Mutating an antibody Fv against a cyanobacterial phosphatase

The target is a phosphatase from Cyanophyceae: MAQIYNFLQLEDDIATAGQPTEAQFAAIQAAGYHVVINLAPPSSTNALPNEQALVEAQGMTYVHIPVLWEEPTLADVQQFFGILQAYAETPVFIHCAKNMRVSAFMYLYRRLCEGVDETVAKRALHAMWVPNDRWQTFIEQVVQYYQQH

The starting Fv, numbered sequentially along each chain, is: VH: EVQLQESGPSLVKPSQTLSLTCSVTGDSIKVNLWSWIRKFPGNKLEYMGYIISSGETDYHPSLKSRISITRDTSKNQYYLQLNSVTTEDTATYYCASNLLDVWGAGTTVTVSS VL: DIVLTQSPATLSVTPGDSVSLSCRASQSVRSYLHWYQQKSHESPRLLIKYRSTLASGIPSRFSGSGSGTDFTLSINSVETEDFGMYFCQQERSAPLTFGGGTKLEIK

Structure prediction before any mutation:
């Protein structure tokens, strides 16, 4: 598990990473994960063309929420929150290309859905990367939306 | 393999500034999160603060007026500065990586006349 | 600040005994509770992260459980190398806080 690119476990049942290799999905299953969520679009670096088939061959559930690097949306976040809430009692493995999209989306989930303090949620995000201007603006827009609705 | 080592004086006089260095090997301090923690006599642990990849810091509220965490990426070191120390700052000081999964060996600092 | 209260302060046991160490939070920390071991003259060592996940290299005789405000570290069949201090730590709210510790000592 720790050998997967940019691996970080954030919660008891939630692990995050960059793009796994084809061979690494067996290790993910063996570690007890039942659901794989991929936020990388098919055009992203090192994307696996048949990832759904690879994941399902291990007996795991595959969920694909392609998030455009240049244009993440509130709808992407809402879909992501819905999927995590539907699998709240299930070990979930979440990845994109480099754990940058995922770490930003998990920051939003932990802060907005689980009530983790902003400063604490930010530690895990900033351990992975400091969001660029586009992603920081996006994050702030999502936070403002949820704080007003 | 990431390793951290604290260095600095073992004795500091009251009202002076405590300055410590954490030397990091096996990883670059340009990425991730780097922390300072202290353990008082009597086994009380206190999280003091951290510095991240951008150079931004966050500090324990009780220390905010006296603490500074800085870094030198060319030396792969980060630093603790604690101003205006008192005998109540006597503790073992640790540096630690990321989400507190790797700790330095610790350095004991006594504040005494 | 979230206060973590550990009990008992000292626990005296014979090697081979099974033990449970308690950590109680002043408000819910959900699953954001970690456990550390510190032996004499050593730095703290991460044992359990996020309530129940064993850190890398930690023996399976250690386990974590609990929820919200009440957490337990369990050691099944204590070995002589297990004696030392045990601390819980919360990662739900700033400032990050530690419990006062439990000393595990030989009876």
């Amino acid at each position: 598990m720790a050998q997967i690119y940019n691996f970080l476990q954030l919660e008891d049942d939630i692990a995050t990473a960059g793009q796994p290799t084809e061979a690494q999905f067996a290790a993910i299953q063996a570690a007890g994960y039942h659901v794989v969520i991929n936020l990388a679009p098919p055009s992203s670096t090192n994307a696996l063309p048949n990832e759904q088939a690879l994941v399902e061959a291990q007996g795991m559930t595959y969920v694909h929420i392609p998030v455009l690097w240049e244009e993440p949306t509130l709808a992407d976040v809402q879909q992501f929150f819905g999927i995590l809430q539907a699998y709240a009692e299930t070990p979930v493995f979440i990845h994109c290309a480099k754990n940058m999209r995922v770490s930003a989306f998990m920051y939003l989930y932990r802060r907005l859905c689980e009530g983790v303090d902003e400063t604490v949620a930010k530690r895990a995000l900033h351990a992975m990367w400091v969001p660029n201007d586009r992603w920081q603006t996006f994050i702030e827009q999502v936070v403002q939306y949820y704080q007003q609705h | 393999e990431v390793q951290l080592q604290e260095s600095g004086p073992s004795l500091v006089k009251p009202s002076q500034t405590l300055s410590l260095t954490c030397s990091v090997t096996g990883d670059s301090i340009k990425v991730n999160l780097w922390s300072w923690i202290r353990k008082f006599p009597g086994n009380k642990l206190e999280y003091m603060g951290y510095i991240i990849s951008s150079g931004e810091t966050d500090y324990h509220p009780s220390l905010k007026s006296r603490i500074s965490i800085t870094r030198d990426t060319s030396k792969n070191q980060y630093y603790l500065q604690l101003n205006s120390v008192t005998t109540e700052d006597t503790a073992t000081y640790y540096c630690a990586s990321n989400l507190l999964d790797v700790w330095g060996a610790g350095t004991t600092v006594t504040v005494s006349s | 600040d979230i206060v973590l209260t550990q009990s008992p302060a000292t626990l005296s046991v014979t090697p081979g005994d099974s033990v449970s160490l308690s950590c109680r939070a002043s408000q819910s920390v959900r699953s954001y509770l970690h456990w550390y071991q510190q032996k004499s003259h050593e730095s703290p060592r991460l044992l359990i992260k996020y309530r129940s996940t064993l850190a890398s290299g930690i023996p399976s005789r250690f386990s974590g459980s609990g929820s919200g405000t009440d957490f337990t570290l369990s050691i099944n069949s204590v070995e002589t190398e297990d004696f030392g201090m045990y601390f819980c730590q919360q990662e739900r709210s700033a400032p990050l806080t530690f419990g006062g510790g439990t000393k595990l000592e030989i009876k």

All structures and binding effects here are computed rather than measured, and the predictions may be mistaken.

1. With the starting Fv as the template, the variant changes VH isoleucine 52 to valine in CDR-H2. Predicted binding is about the same. Both branched side chains rest against target His126, so that contact appears not to need isoleucine's extra carbon. The template stays.

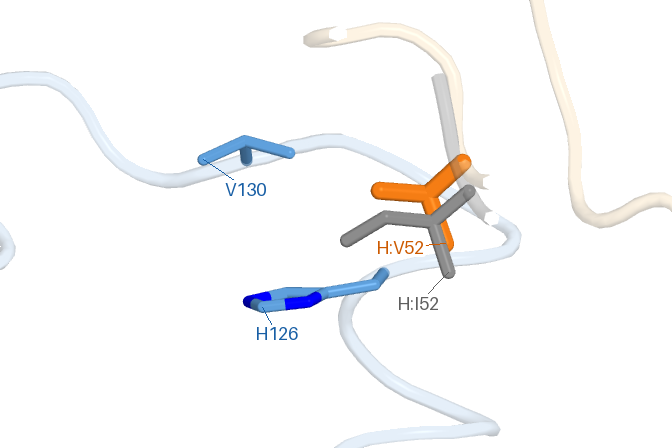
VH isoleucine 52 to valine beside target His126 and Val130, with the old side chain gray, the new one orange and target residues blue. These views use one predicted model apiece and draw its polar contacts as dashes; the text follows the consensus of the predictions, so the two can differ.

2. Changing VL serine 52 to tyrosine in CDR-L2 gives weaker predicted binding. The serine hydrogen-bonds to target Asp12, whereas the variant cannot be placed on the target with confidence. A rigid ring may fit poorly here, but that is conjecture, and the mutation is dropped.

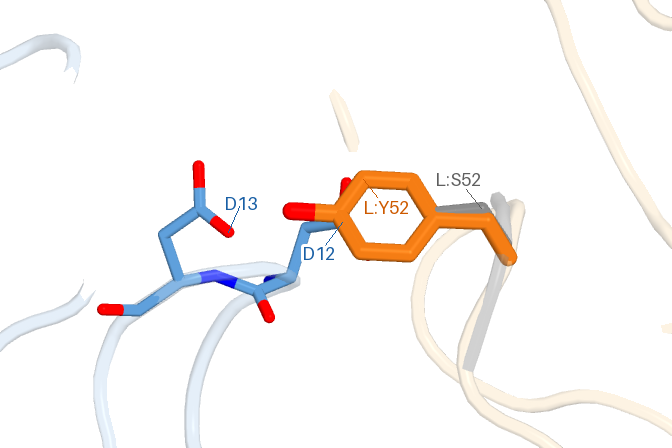
VL serine 52 to tyrosine, laid onto the template's pose, near target Asp12 and Asp13.

3. This variant combines VH serine 54 to histidine and VH glutamate 56 to phenylalanine, both in CDR-H2, with VL serine 52 to lysine. Predicted affinity is essentially unchanged. VH His54 lies against target Val130 as the serine does, and VH Phe56 finds no lasting partner where the glutamate grazes target His126. VL Lys52 replaces a hydrogen bond with salt bridges to target Asp12 and Asp13. Despite these complementary charges, the set brings no net benefit and is not kept.

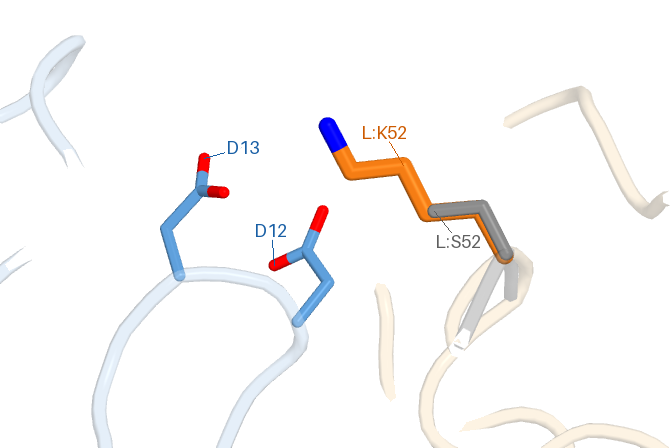
VL serine 52 to lysine beside target Asp12 and Asp13.

4. Predicted affinity is lower for VH leucine 99 to isoleucine in CDR-H3. The leucine packs against Arg123 on a target helix, while the variant has no reliable pose. The two residues are isomers, so shape is the likely issue: isoleucine branches closer to the backbone. Leucine stays.

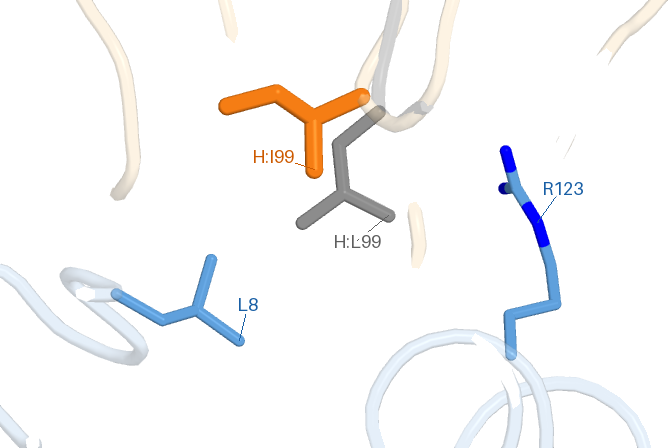
VH leucine 99 to isoleucine near target Leu8 and Arg123.

5. VL alanine 94 to glutamate, in CDR-L3, makes predicted binding weaker. The alanine's backbone hydrogen-bonds to target Asp117. Glutamate could bring a repelling charge close to that aspartate, although the variant's placement is too uncertain to confirm this. The template is retained.

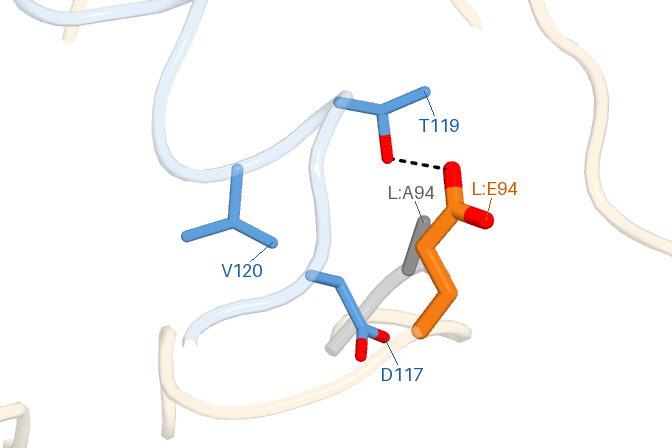
VL alanine 94 to glutamate near target Asp117, Thr119 and Val120.

6. With VL tyrosine 32 to tryptophan in CDR-L1, predicted affinity is lower. The tyrosine hydrogen-bonds to target Glu11, Arg110 and Glu114 and packs against Glu11, Arg110 and Val116. The variant yields no dependable pose. Tryptophan is larger and lacks a hydroxyl that can both donate and accept hydrogen bonds, so it probably cannot serve this charged cluster as well. Tyrosine remains.

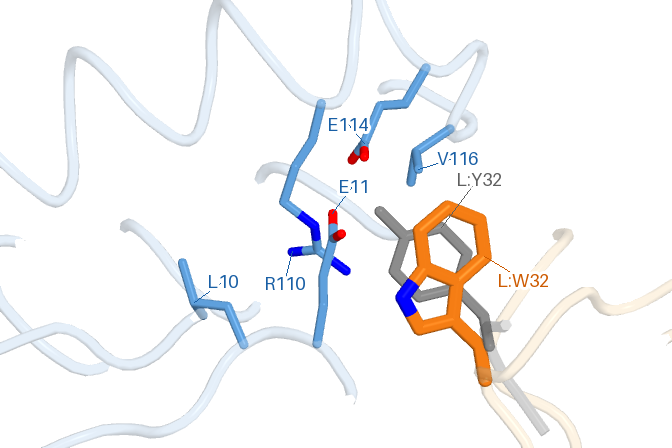
VL tyrosine 32 to tryptophan among target Leu10, Glu11, Arg110, Glu114 and Val116.

7. The next variant carries VL tyrosine 50 to glutamate in CDR-L2, plus VL serine 93 to phenylalanine and VL alanine 94 to proline in CDR-L3. Predicted binding is weaker. In the template, VL Tyr50 covers target Gln9 through Asp12 and hydrogen-bonds to the Leu10 backbone, VL Ser93 brushes target Asp117 and Val120, and the VL Ala94 backbone bonds to Asp117. Glutamate would face an acidic patch, and proline has no backbone NH to donate. With three mutations and no trustworthy pose, the cause stays open, and all are dropped.

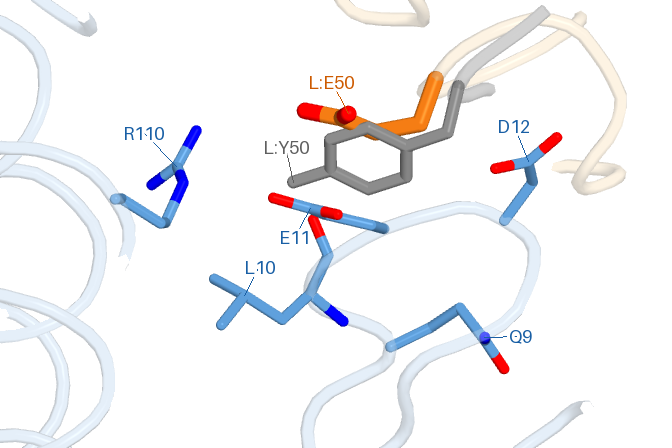
VL tyrosine 50 to glutamate near target Gln9, Leu10, Glu11, Asp12 and Arg110.

8. For VL arginine 92 to tyrosine in CDR-L3, predicted binding is much stronger. Like the arginine, the tyrosine hydrogen-bonds to the backbone of target Glu114 and Gly115, packs against Val116 and pairs its own backbone with that of Asp117. It also packs against Gly115, whose lack of a side chain plausibly lets a flat ring lie close. Nearby, VL Ser93 gains a hydrogen bond to target Asp117 and VL Leu96 meets target Val120, while VL Tyr50 loses its bond to target Leu10. This variant becomes the template.

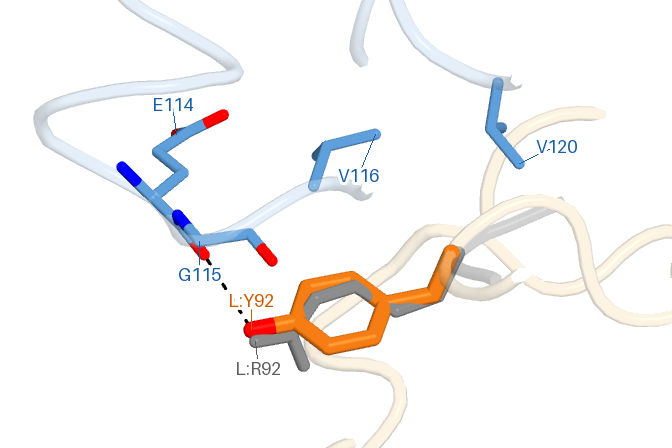
VL arginine 92 to tyrosine beside target Glu114, Gly115, Val116 and Val120.

9. Changing VL threonine 53 to serine in CDR-L2 gives higher predicted affinity. In the current template the threonine hydrogen-bonds to target Asp12, and the serine bonds to Gln9 on the adjoining strand instead. Farther away, VH Tyr47 gains packing against target Arg123 and VH Leu99 against target Ala124. A small shift of the whole Fv may contribute, since trading one hydrogen bond for another explains little. The mutation joins the template.

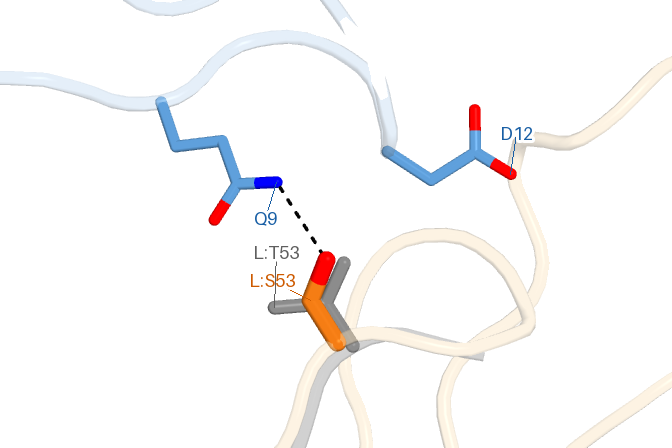
VL threonine 53 to serine beside target Gln9 and Asp12.

10. This variant brings together VH tyrosine 50 to glutamine in CDR-H2, VH asparagine 98 to phenylalanine in CDR-H3 and VL tyrosine 92 to tryptophan. Predicted affinity is far lower. VH Gln50 swaps packing on target Arg123 for a hydrogen bond. Where the asparagine only skims the target, VH Phe98 presses against Leu8, Arg123, Ala124 and Ala127 and bonds to Arg123 through its backbone. However, VH Tyr47 and Leu99 lose their packing on that helix, and VL Trp92 lacks the tyrosine's hydrogen bonds to target Glu114 and Gly115. Any of the three could be responsible, and none is kept.

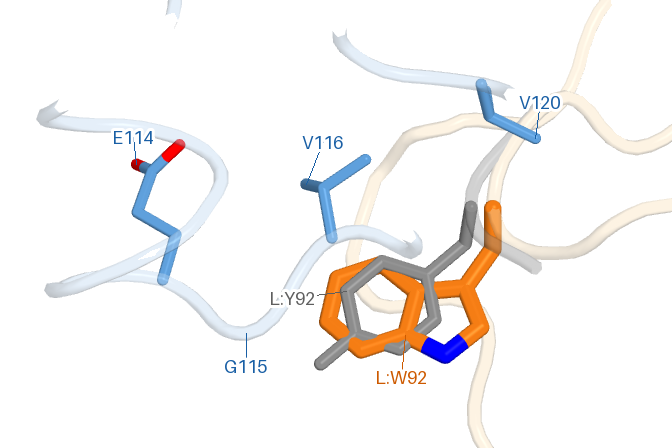
VL tyrosine 92 to tryptophan beside target Glu114, Gly115, Val116 and Val120.

11. VL tyrosine 50 to proline leaves predicted binding about level. The tyrosine spans target Gln9 through Asp12 and now bonds to the Gln9 backbone, whereas proline touches only Leu10 and Glu11. VL Ser53 also loses its bond to target Gln9, while VL Tyr32 gains packing on target Glu114. A compact nonpolar contact seems sufficient here, but the template is unchanged.

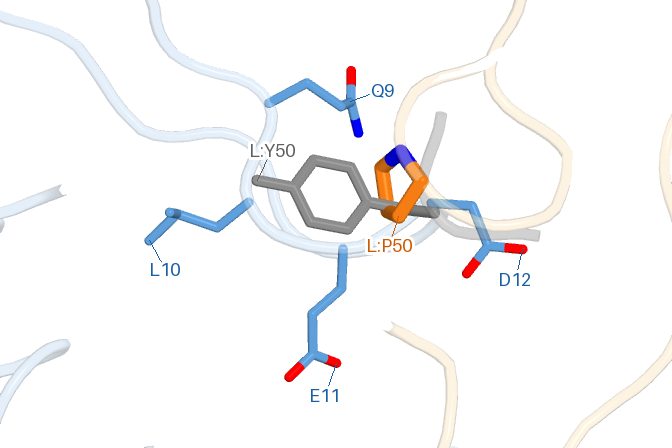
VL tyrosine 50 to proline along target Gln9, Leu10, Glu11 and Asp12.

12. The mutations are VH serine 53 to asparagine in CDR-H2, VH asparagine 98 to glycine and VL serine 53 to valine. Together they make predicted binding stronger. VL Val53 gives up the hydrogen bond to target Gln9 and packs against both Gln9 and Asp12. VH Asn53 has no stable contact where the serine grazes target Val130, and VH Gly98, like its predecessor, hardly reaches target Arg123.

Elsewhere, VH Glu56 forms a salt bridge with target Lys122, VH Asn32 meets target Ala127 and VH Asp58 meets target Thr119, while VH Tyr47 and Ser54 lose packing. VH may be settling differently along the helix, but no single mutation can be credited. All three enter the template.

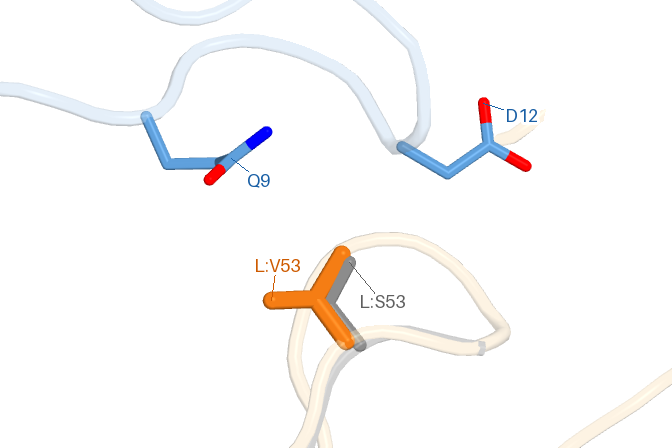
VL serine 53 to valine beside target Gln9 and Asp12.

13. Next come VH isoleucine 52 to threonine, VH serine 54 to glutamate and, in CDR-L1, VL serine 31 to lysine. Predicted affinity hardly moves. VH Thr52 keeps the contact with target His126 and adds Val130, and VH Glu54 packs against Val130 and bonds to its backbone. VL Lys31 forms salt bridges with target Glu11 and Glu114, where the serine makes little contact. The three VH contacts gained in variant 12 disappear, possibly offsetting these additions. The template stays.

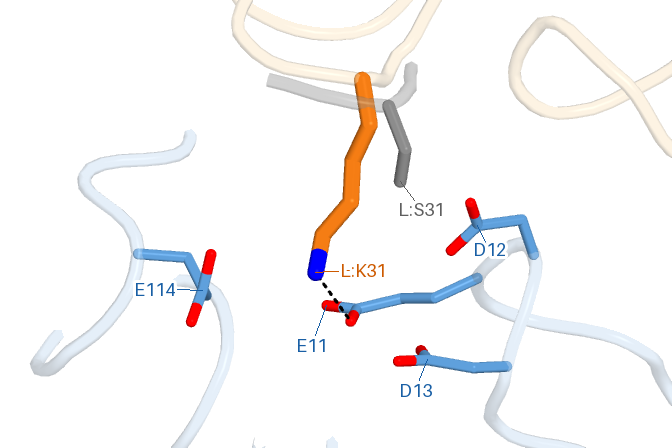
VL serine 31 to lysine near target Glu11, Asp12, Asp13 and Glu114.

14. With VL tyrosine 92 to arginine, predicted binding is much weaker. Of the tyrosine's contacts along target Glu114 through Asp117, the arginine retains only a hydrogen bond to the Gly115 backbone. VL Ser93 loses target Asp117 and VL Leu96 loses target Val120, and new bonds from VL Ser31 and Tyr50 do not compensate. This mirrors variant 8, suggesting that the tyrosine helps seat CDR-L3 as a whole. It is retained.

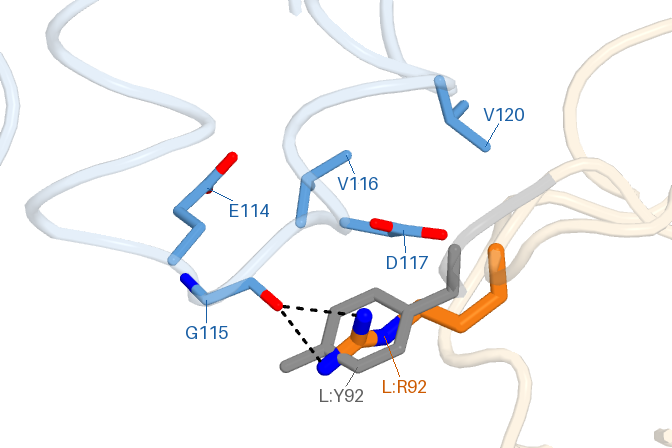
VL tyrosine 92 to arginine beside target Glu114, Gly115, Val116, Asp117 and Val120.

15. On its own, VH serine 54 to glutamate gives similar predicted affinity. The longer side chain packs against target Val130, which the serine only brushes, while VH Leu99 loses contact with target Ala127. Extra contact with this target loop appears to be worth little, and the mutation is not adopted.

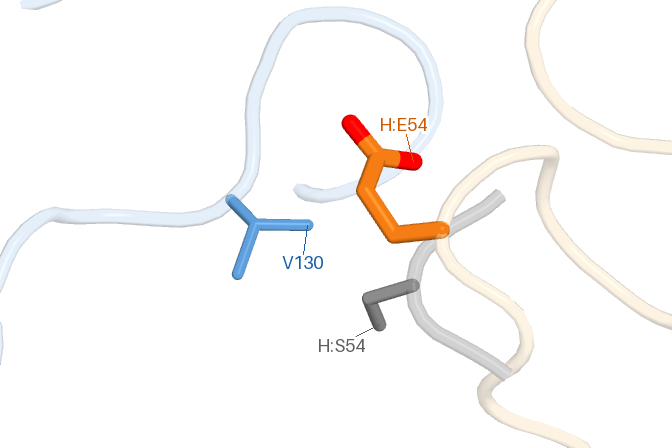
VH serine 54 to glutamate beside target Val130.

16. Predicted binding holds steady for VH glutamate 56 to valine. The salt bridge to target Lys122 is gone, and valine only grazes target His126. VH Leu33 and Tyr50 pick up contacts with that histidine as a few others fade. The salt bridge seems dispensable, perhaps because water competes for its charges. The template is unchanged.

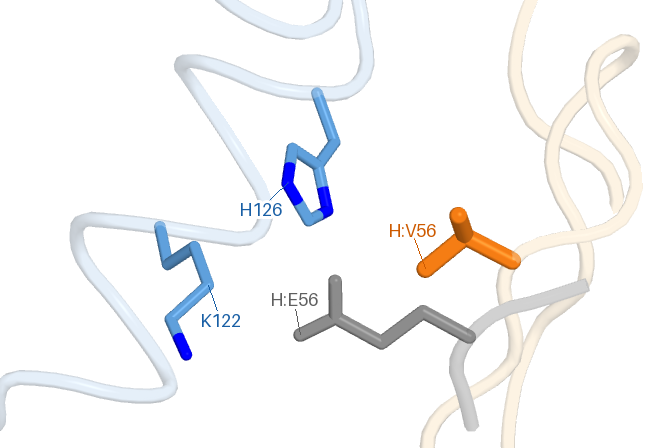
VH glutamate 56 to valine near target Lys122 and His126.

17. Changing VL glutamate 91 to glycine in CDR-L3 makes predicted affinity far lower. The salt bridge to target Arg123 disappears, leaving only a faint contact with target Val120, and VL Ser93 and Ala94 both lose their hydrogen bonds to target Asp117. The glutamate probably balances an arginine enclosed by the antibody, and glycine may also loosen the loop. The mutation is dropped.

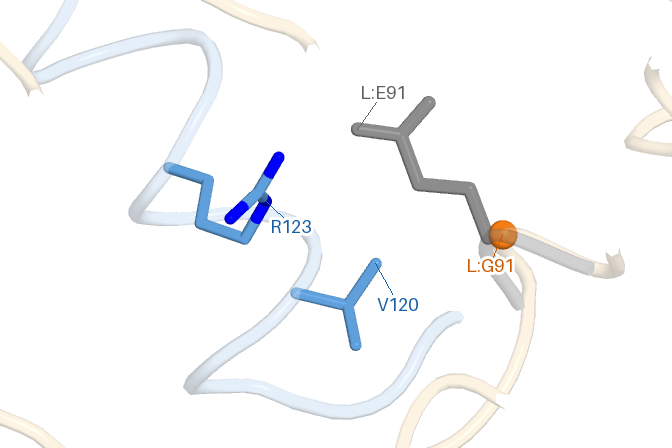
VL glutamate 91 to glycine near target Val120 and Arg123.

The best design is variant 12, which has a confidently modelled interface and much stronger predicted binding than the starting Fv. It carries VH serine 53 to asparagine, VH asparagine 98 to glycine, VL threonine 53 to valine and VL arginine 92 to tyrosine.

Its sequence is: VH: EVQLQESGPSLVKPSQTLSLTCSVTGDSIKVNLWSWIRKFPGNKLEYMGYIINSGETDYHPSLKSRISITRDTSKNQYYLQLNSVTTEDTATYYCASGLLDVWGAGTTVTVSS VL: DIVLTQSPATLSVTPGDSVSLSCRASQSVRSYLHWYQQKSHESPRLLIKYRSVLASGIPSRFSGSGSGTDFTLSINSVETEDFGMYFCQQEYSAPLTFGGGTKLEIK

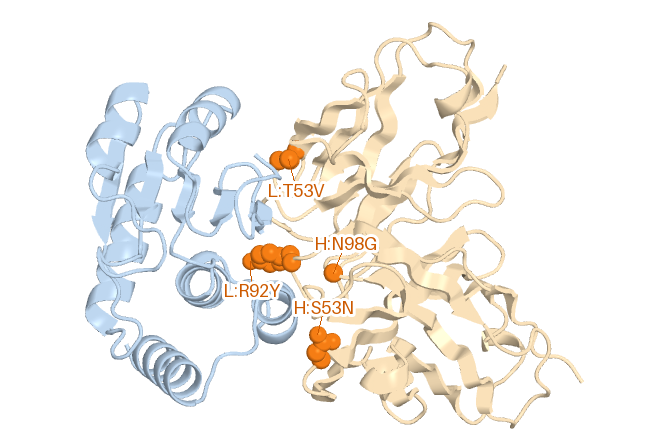
The whole final complex, with the target pale blue, the Fv pale orange and side chains that differ from the start as orange spheres.

The predictions favor a binder that holds three parts of this target. Along Glu114 through Asp117, they favor tyrosine at VL 92, offering both a flat ring and hydrogen bonding, with VL Ser93 and Ala94 bonding to Asp117. Around Arg123, they favor an acidic partner at VL 91 and packing from VH Leu33, Tyr50 and Leu99 and VL Leu96. At the cluster of Glu11, Arg110 and Glu114, they favor tyrosine at VL 32, with a small residue such as serine or valine at VL 53 beside the target's Gln9.

VH 52, 54 and 56 tolerate substitution, and variants adding salt bridges from VL 31 or 52 show no net predicted gain. The predictions argue most strongly against glycine at VL 91 and arginine at VL 92. They also disfavor tryptophan at VL 32, tyrosine at VL 52, glutamate at VL 94 and isoleucine at VH 99, though the structural reasons for those are less certain.